Nanobody variants against a cytochrome P460 domain-containing protein

The site on this cytochrome P460 domain-containing protein from Parasutterella excrementihominis mixes oily side chains with charged and polar groups. A binder has to cover the oily patches without burying the polar groups unpaired. All structures and binding outcomes here are computer predictions, not measurements.

Target sequence: MKNLVLFGIFSLAALSVNAQELLMSEPQDGWVHYSTSQYGGKISEKYIQGSVLEAVQSGKPFPYGSAVVGIEYEDEGGRKGRLIRFIQMEKVPDFGKSVPQSYRNGDWQYSSFTPQKRLITDDPVQRCMSCHKRASDTEFIFGFDSMKAFSENR

Starting nanobody: EVQLVESGGGLVQPGGSLRLSCAASGFTFTGIDEIHWVRRAPGKGEELVARIYLDSGYTYYADSVKGRFTISADISKNTAYLQMNSLRVEDTAVYYCARLSQIFTPSGDYKIELHWGQGTLVTVSS

This is the structural model for those sequences.
Amino acid sequence: MKNLVLFGIFSLAALSVNAQELLMSEPQDGWVHYSTSQYGGKISEKYIQGSVLEAVQSGKPFPYGSAVVGIEYEDEGGRKGRLIRFIQMEKVPDFGKSVPQSYRNGDWQYSSFTPQKRLITDDPVQRCMSCHKRASDTEFIFGFDSMKAFSENR
Amino acid sequence: EVQLVESGGGLVQPGGSLRLSCAASGFTFTGIDEIHWVRRAPGKGEELVARIYLDSGYTYYADSVKGRFTISADISKNTAYLQMNSLRVEDTAVYYCARLSQIFTPSGDYKIELHWGQGTLVTVSS
């Protein structure tokens, strides 16, 4: 009799674990690895949707819904080490209206995710925002020229 | 104190429809909120199904549900919805709603608040 009550309690407790995952936009078929950079002891591989790349190469601005994902690794002597995190930029209509001017990079929303692809809620992405503000002439994207020159036959 | 409660799950045949609700208590949805629906199928990881930005009304859908599912919210009722049409067996999962809020403090700090519901089971089976 008491074991059945404990069994029911276990069912309720399990729900909290399943609720933690807001998934990033994952690089998928049709995404393009357009750049790799080394900075600050990290190696970052950068991906963009192929349809967005096509729009940019035709001279159009990034459409709303565009996502850029950086995969960060520890830099082990020039080779990719441990996966550290994923960083995402997403262009969201009117997002910038909710961002104080000093951190506002148009309508780009920044987020980061653990290696298990769970949203990191206490990551100080303000540094990302501040750094990317220097690329305002290229829609706040570093490697913009590489994107425009990228060949799909690579 | 702060809670999101999903409802509307159940057993439905392929081709059928369900409407999930996500009701907030202990806080009020505002224009800075995002509402996400995430599902977990048996033996699989989590999949972001849909999200809505409450200020702009902008929506995102996973390719697997696009054209079949519609996310919406009624701020005055403090509730978000997921209308699921043309359901398939592979839509069987526990569905969770989440509220994500981006907060910039007066000092310029940036914080993401994230709250999850308990989930509601959807079973699509003949």

Residues are numbered sequentially along each chain, not by an antibody scheme. Every mutation is in the binder, whose binding loops are CDR1, CDR2 and CDR3. Each variant is made from, and compared with, the best design so far, and only improvements carry forward.

1. Is mutating tyrosine 58 to valine, phenylalanine 104 to valine, glycine 108 to tyrosine and isoleucine 112 to histidine likely to harm binding? Result: Yes, likely very harmful. In the starting design, Tyr58 lies against target Gly65 and Pro93, and Phe104 against target Val99, Pro100 and Met129. The variant cannot be placed reliably. Losing both rings may uncover these patches, but no single mutation can be blamed.

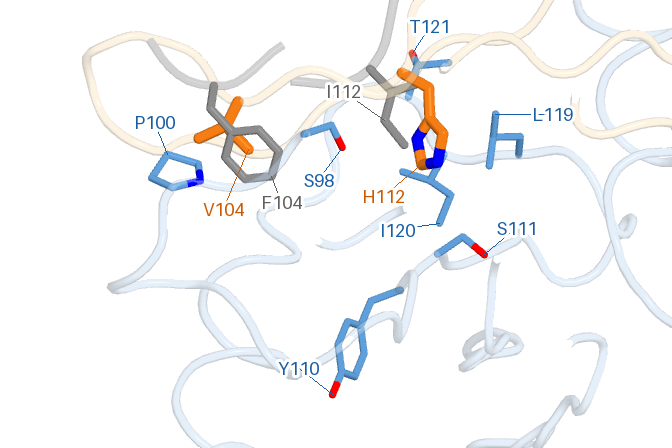
Isoleucine 112 to histidine and phenylalanine 104 to valine near target Pro100, Leu119 and Thr121, with old side chains gray, new ones orange and target residues blue. Each close-up shows one of several predicted models, with close polar atoms joined by dashes; some don't hold up in repeat predictions, and the text doesn't count them.

2. Does the tyrosine 53 to isoleucine variant bind better or worse? Result: Much worse, by prediction. Tyr53 in CDR2 touches target Val92 and hydrogen-bonds to target Gln109. No dependable complex emerges with isoleucine, which is oily but probably lacks the reach and polar tip this spot needs.

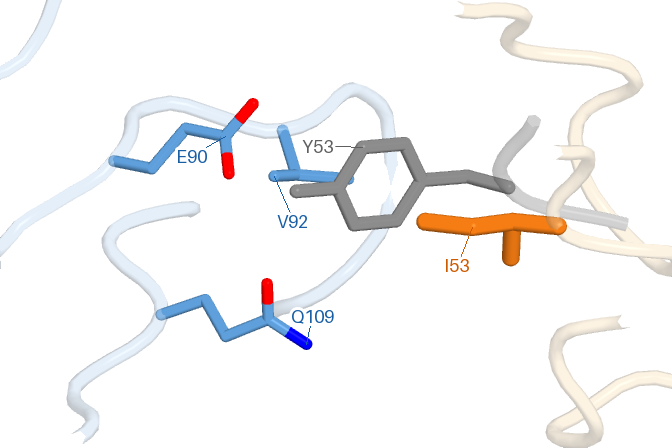
Tyrosine 53 to isoleucine, with target Glu90, Val92 and Gln109.

3. Do glutamate 34 to arginine and serine 56 to tyrosine compromise binding? Result: Yes, predicted binding is compromised. Glu34 in CDR1 hydrogen-bonds to target Gln109, and Ser56 in CDR2 sits against target Pro93. The new contacts are uncertain, and either the reversed charge or the added bulk could be responsible.

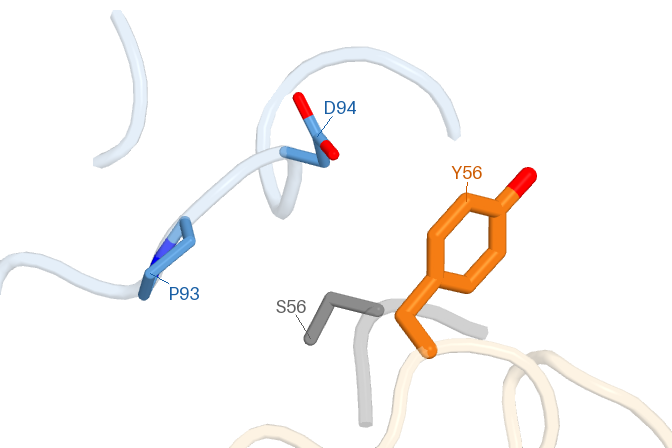
Serine 56 to tyrosine, laid onto the earlier pose beside target Pro93 and Asp94.

4. Suppose threonine 105 is mutated to serine. Is binding predicted to drop? Result: No, it is predicted to rise, and Ser105 carries forward. Neither side chain at this CDR3 position keeps steady contact with the target. Elsewhere, binder Arg51 gains a hydrogen bond to target Ser25 and binder Asp63 meets target Gln28, while binder Tyr110 leaves target Gln126. The contacts do not explain how removing a methyl group helps.

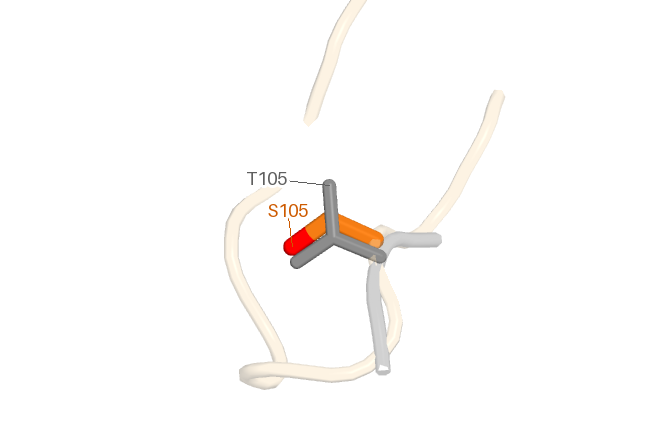
Threonine 105 to serine, with no target residue close enough to draw.

5. Are arginine 51 to tyrosine, leucine 100 to isoleucine, glutamine 102 to aspartate and phenylalanine 104 to asparagine likely to harm binding? Result: Yes, a large loss is likely. The mutations remove the charge behind Arg51's salt bridge to target Glu90, along with the Phe104 ring that covers an oily patch. Either could matter, but the variant's placement is unresolved.

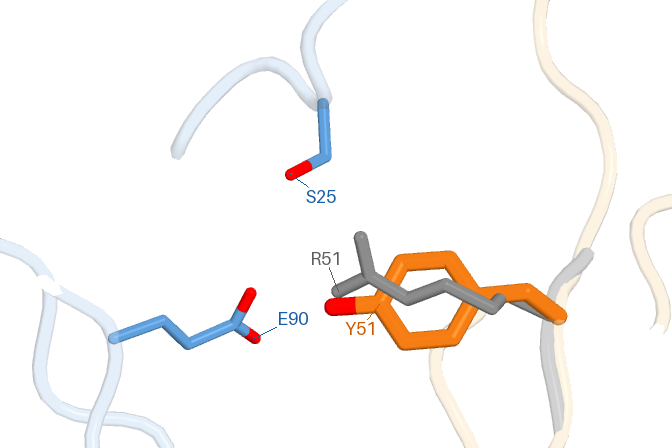
Arginine 51 to tyrosine, laid onto the earlier pose beside target Ser25 and Glu90.

6. Would the leucine 100 to phenylalanine variant bind better or worse? Result: Worse; predicted binding drops steeply. Leu100 in CDR3 nestles against target Leu22 and Leu119. With phenylalanine, no convincing arrangement emerges, so the larger ring may fit poorly in this particular design.

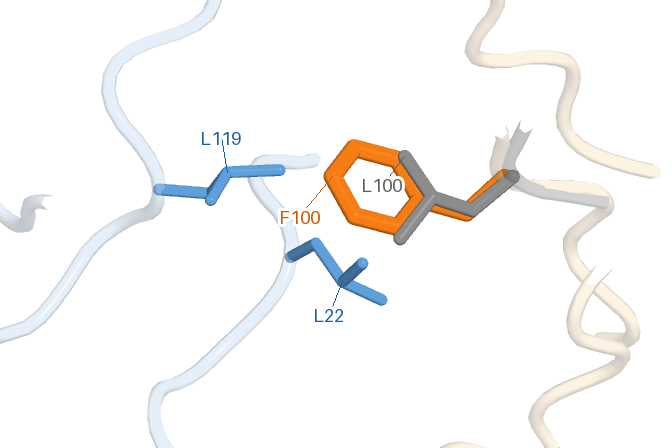
Leucine 100 to phenylalanine, laid onto the earlier pose beside target Leu22 and Leu119.

7. Do aspartate 55 to leucine and tyrosine 58 to phenylalanine compromise binding? Result: They don't; they strengthen predicted binding, and both carry forward. In CDR2, Asp55 only grazes target Asp94, whereas Leu55 rests against target Asp94 and Lys97. Phe58 keeps the ring's packing but loses hydrogen bonds to the backbone of target Tyr64 and Gly65, and the binder shifts. Removing a negative charge beside another may help, though neither mutation is tested alone.

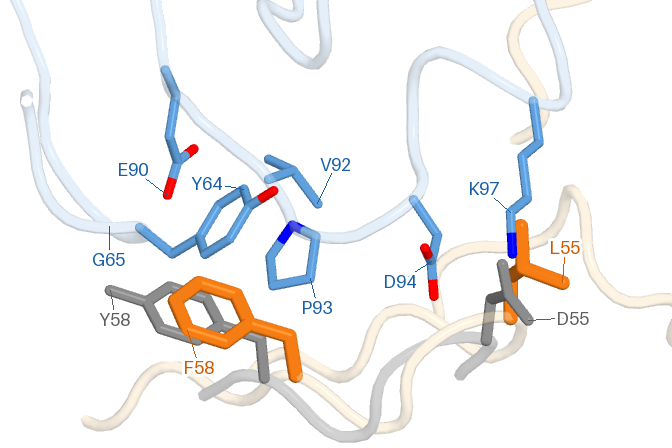
Tyrosine 58 to phenylalanine and aspartate 55 to leucine, with target Tyr64, Gly65, Asp94 and Lys97.

8. Assume glutamate 34 to tyrosine, tyrosine 53 to histidine, glycine 108 to leucine and isoleucine 112 to glutamine are introduced. Is binding predicted to drop? Result: Yes, it is predicted to drop. Tyr34 and His53 both reach target Phe95, but these positions lose their hydrogen bonds to target Gln109, and position 53 also loses one to target Glu90. Gln112 trades packing for hydrogen bonds with target Ser111 and Thr121. The gains apparently fail to cover the losses.

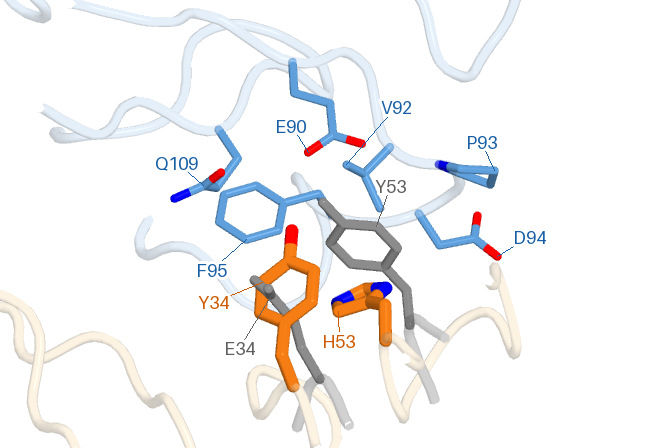
Tyrosine 53 to histidine and glutamate 34 to tyrosine, with target Glu90, Phe95 and Gln109.

9. Are glutamate 34 to glycine, leucine 55 to proline, phenylalanine 58 to tyrosine and aspartate 109 to isoleucine likely to harm binding? Result: Yes, likely very harmful. Tyr58 regains a hydrogen bond to the backbone of target Tyr64, but Gly34 and Pro55 make no lasting contact, and binder Ser56 loses its hydrogen bond to target Pro93. Flexible glycine and rigid proline may both disturb loop shape.

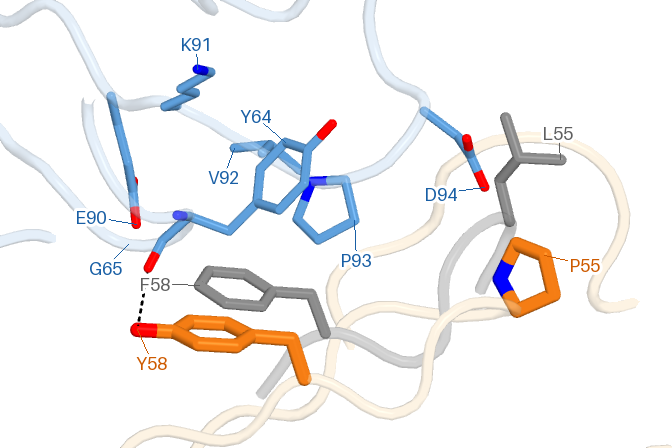
Phenylalanine 58 to tyrosine and leucine 55 to proline, with target Tyr64, Pro93 and Asp94.

10. Would a variant carrying only serine 56 to tyrosine bind the target better or worse? Result: Far worse, as modelled. Ser56 sits close enough to hydrogen-bond to the backbone of target Pro93. The variant has no trustworthy placement, which suggests too little room for a ring and agrees with variant 3.

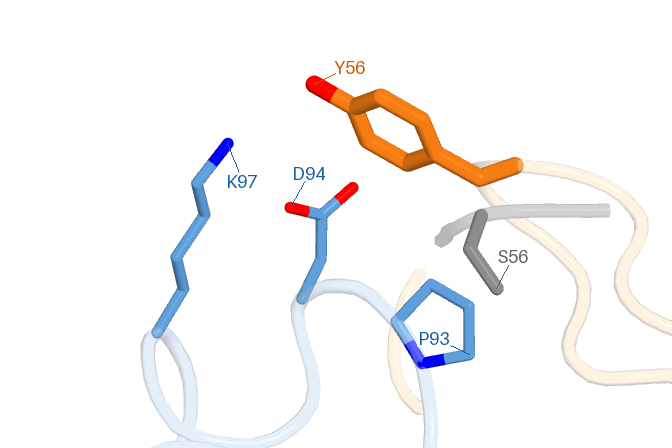
Serine 56 to tyrosine, laid onto the earlier pose beside target Pro93, Asp94 and Lys97.

11. Does leucine 114 to glutamate compromise binding? Result: Yes, predicted binding is severely compromised. Leu114 in CDR3 lies against target Leu22. In the shifted complex, Glu114 merely brushes target Ala19, Leu119 and Thr121. A charged group is probably a poor substitute for leucine-to-leucine packing.

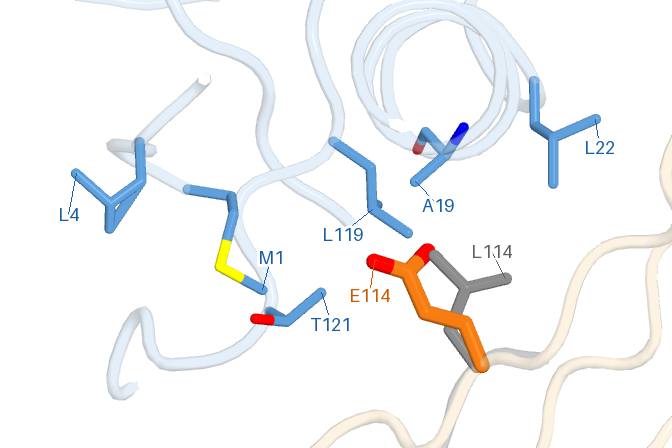
Leucine 114 to glutamate, with target Ala19, Leu22, Leu119 and Thr121.

12. With leucine 55 to phenylalanine, isoleucine 103 to tyrosine, isoleucine 112 to arginine and glutamate 113 to aspartate, is binding predicted to drop? Result: Yes, it is predicted to drop sharply. Phe55 gains target Val92 and Phe95 but leaves target Lys97. Arg112 hydrogen-bonds to the backbone of target Ile120 but gives up target Leu119, possibly a costly loss of oily contact. Binder positions 103 and 113 make no steady contact before or after.

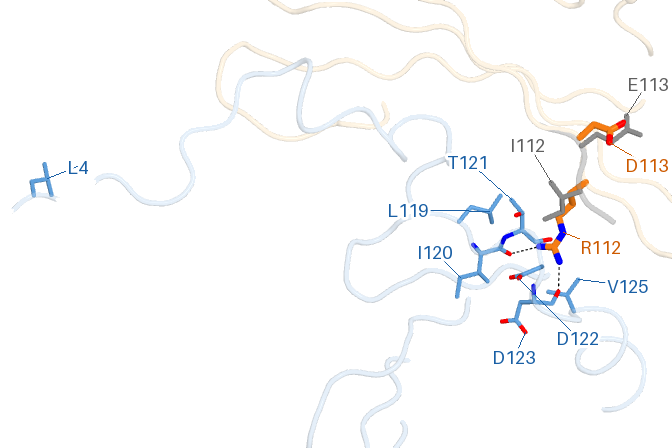
Isoleucine 112 to arginine and glutamate 113 to aspartate, with target Leu119, Ile120 and Thr121.

13. Are glutamate 34 to aspartate, phenylalanine 58 to asparagine, phenylalanine 104 to isoleucine and isoleucine 112 to leucine likely to harm binding? Result: Yes, severe harm is likely. As in variant 1, the rings covering target Pro93 and Pro100 disappear together, and no reliable complex results. Aromatic faces stack well on proline, which may explain part of both outcomes.

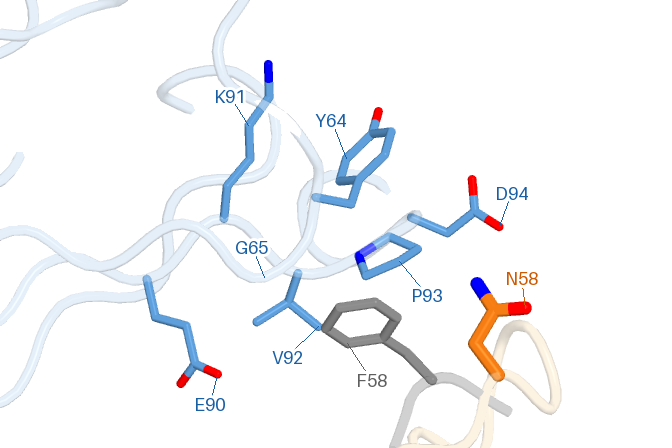
Phenylalanine 58 to asparagine, with target Tyr64, Gly65 and Pro93.

14. Does a variant with leucine 55 to threonine and leucine 114 to phenylalanine bind better or worse? Result: Worse; computed binding falls greatly. The new contacts are uncertain. Threonine may be too short to reach target Lys97 as Leu55 does, and phenylalanine may crowd the spot where Leu114 meets target Leu22.

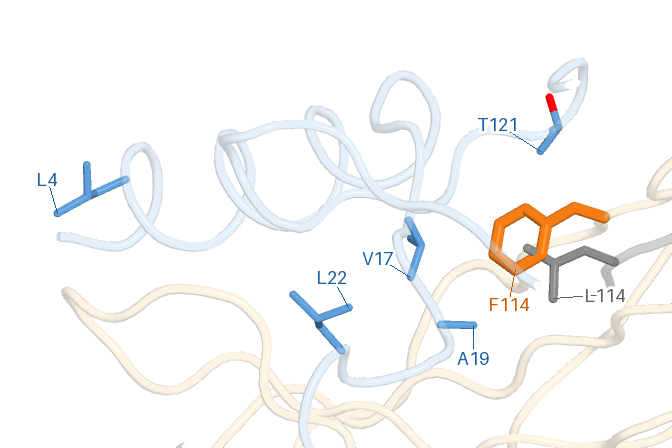
Leucine 114 to phenylalanine, with target Ala19, Leu22 and Thr121.

15. Does tyrosine 110 to phenylalanine compromise binding? Result: No, predicted binding is about the same, so the mutation is not kept. This CDR3 ring stays against target Val125 but leaves target Gln126, while binder Ile112 gains a backbone hydrogen bond with target Thr121. The hydroxyl appears dispensable.

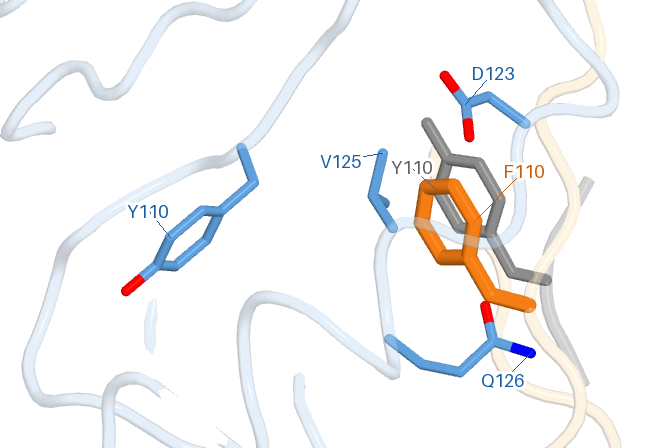
Binder tyrosine 110 to phenylalanine, with target Asp123, Val125 and Gln126.

16. Assume leucine 55 to phenylalanine is introduced alone. Is binding predicted to drop? Result: Yes, a drop is predicted. The binder shifts, and Phe55 touches target Asp94 but no longer target Lys97. A rigid ring seems to match this spot less well than leucine does.

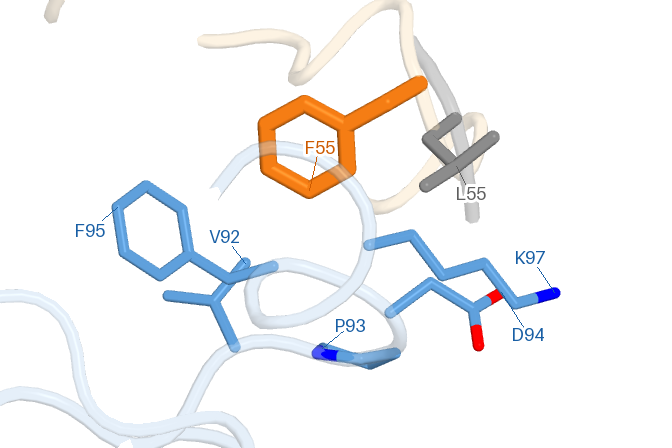
Leucine 55 to phenylalanine, with target Asp94, Phe95 and Lys97.

17. Are leucine 55 to lysine, leucine 100 to glutamate, isoleucine 103 to proline and tyrosine 110 to phenylalanine likely to harm binding? Result: Yes, likely very harmful. No clear binding geometry emerges. Glu100 would bring a charge to target Leu22 and Leu119, and Pro103 could bend CDR3. Binder Phe110, neutral alone, is a weaker suspect.

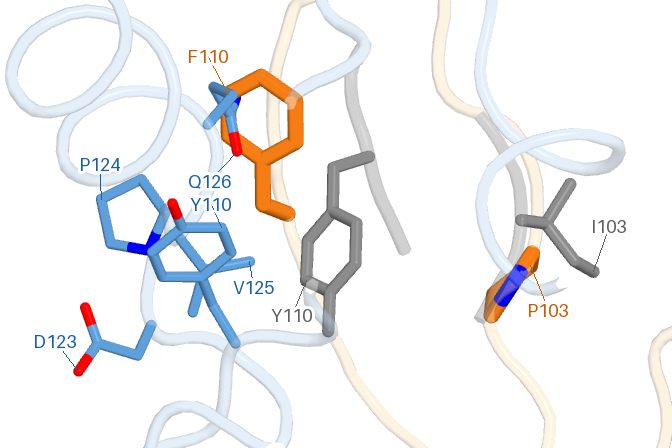
Binder tyrosine 110 to phenylalanine and isoleucine 103 to proline, laid onto the earlier pose near target Pro124, Val125 and Gln126.

18. Does a variant with glutamate 34 to tyrosine, leucine 55 to arginine, phenylalanine 58 to tyrosine and leucine 100 to phenylalanine bind better or worse? Result: Better; predicted binding improves, and all four carry forward. Tyr34 trades a hydrogen bond to target Gln109 for packing against target Phe95. Arg55 keeps contact with target Asp94 and Lys97 and adds a hydrogen bond to target Ser98, while Tyr58 bonds to the backbone of target Gly65. Phe100, damaging alone in variant 6, now lies against target Leu22 and Leu119, perhaps because the binder shifts. Binder Tyr53 also switches its hydrogen bonding from target Glu90 and Gln109 to target Ser98. No single mutation can take the credit.

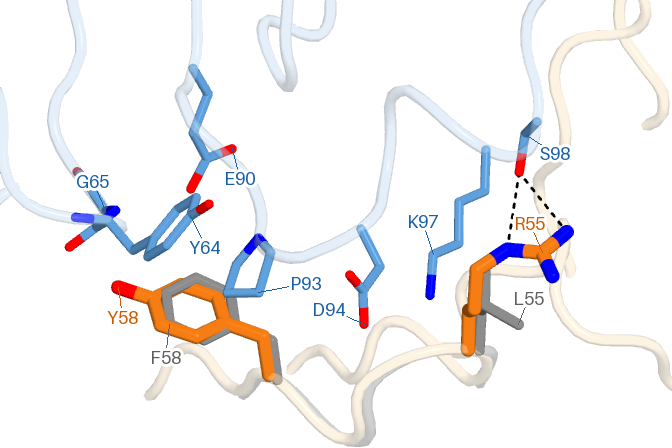
Phenylalanine 58 to tyrosine and leucine 55 to arginine, with target Gly65, Asp94, Lys97 and Ser98.

Variant 18 is the best design overall and is predicted to bind far better than the start. It differs from the start at Tyr34, Arg55, Phe100 and Ser105.

Final sequence: EVQLVESGGGLVQPGGSLRLSCAASGFTFTGIDYIHWVRRAPGKGEELVARIYLRSGYTYYADSVKGRFTISADISKNTAYLQMNSLRVEDTAVYYCARFSQIFSPSGDYKIELHWGQGTLVTVSS

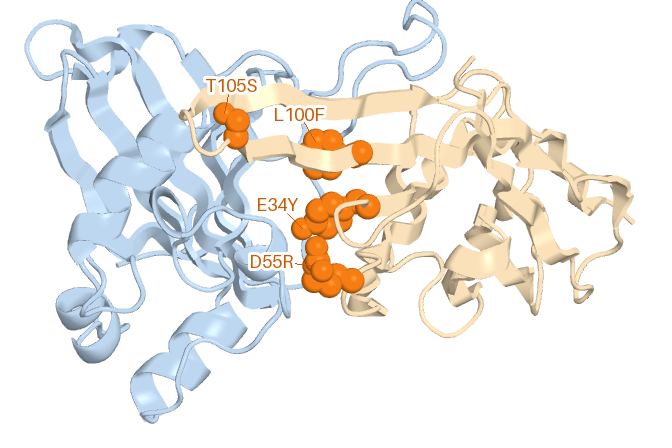
The whole final complex, with the target pale blue, the binder pale orange and side chains that differ from the start as orange spheres.

What does this target want from a binder? The predictions favor aromatic rings on its oily patches: binder Tyr53 on target Val92 and Phe95, tyrosine or phenylalanine at binder position 58 on target Pro93, binder Phe104 on target Val99, Pro100 and Met129, and either ring at binder position 110 on target Val125. They also favor nonpolar cover for target Leu22, Leu119 and Thr121, supplied by binder Ile112, Leu114, framework Trp116 and position 100. Phenylalanine at 100 and tyrosine at 34 succeed only in the final combination.

Among polar contacts, the favored designs keep binder Arg51 paired with target Glu90 and a small serine at binder position 56. Beside target Asp94 and Lys97, they carry leucine or arginine at binder position 55, and away from the interface they prefer serine to threonine at 105. The predictions argue against tyrosine at 56, isoleucine at 53, phenylalanine at 55 and glutamate at 114. Less directly, they also argue against a charge at 100 and against removing the rings at 58 and 104.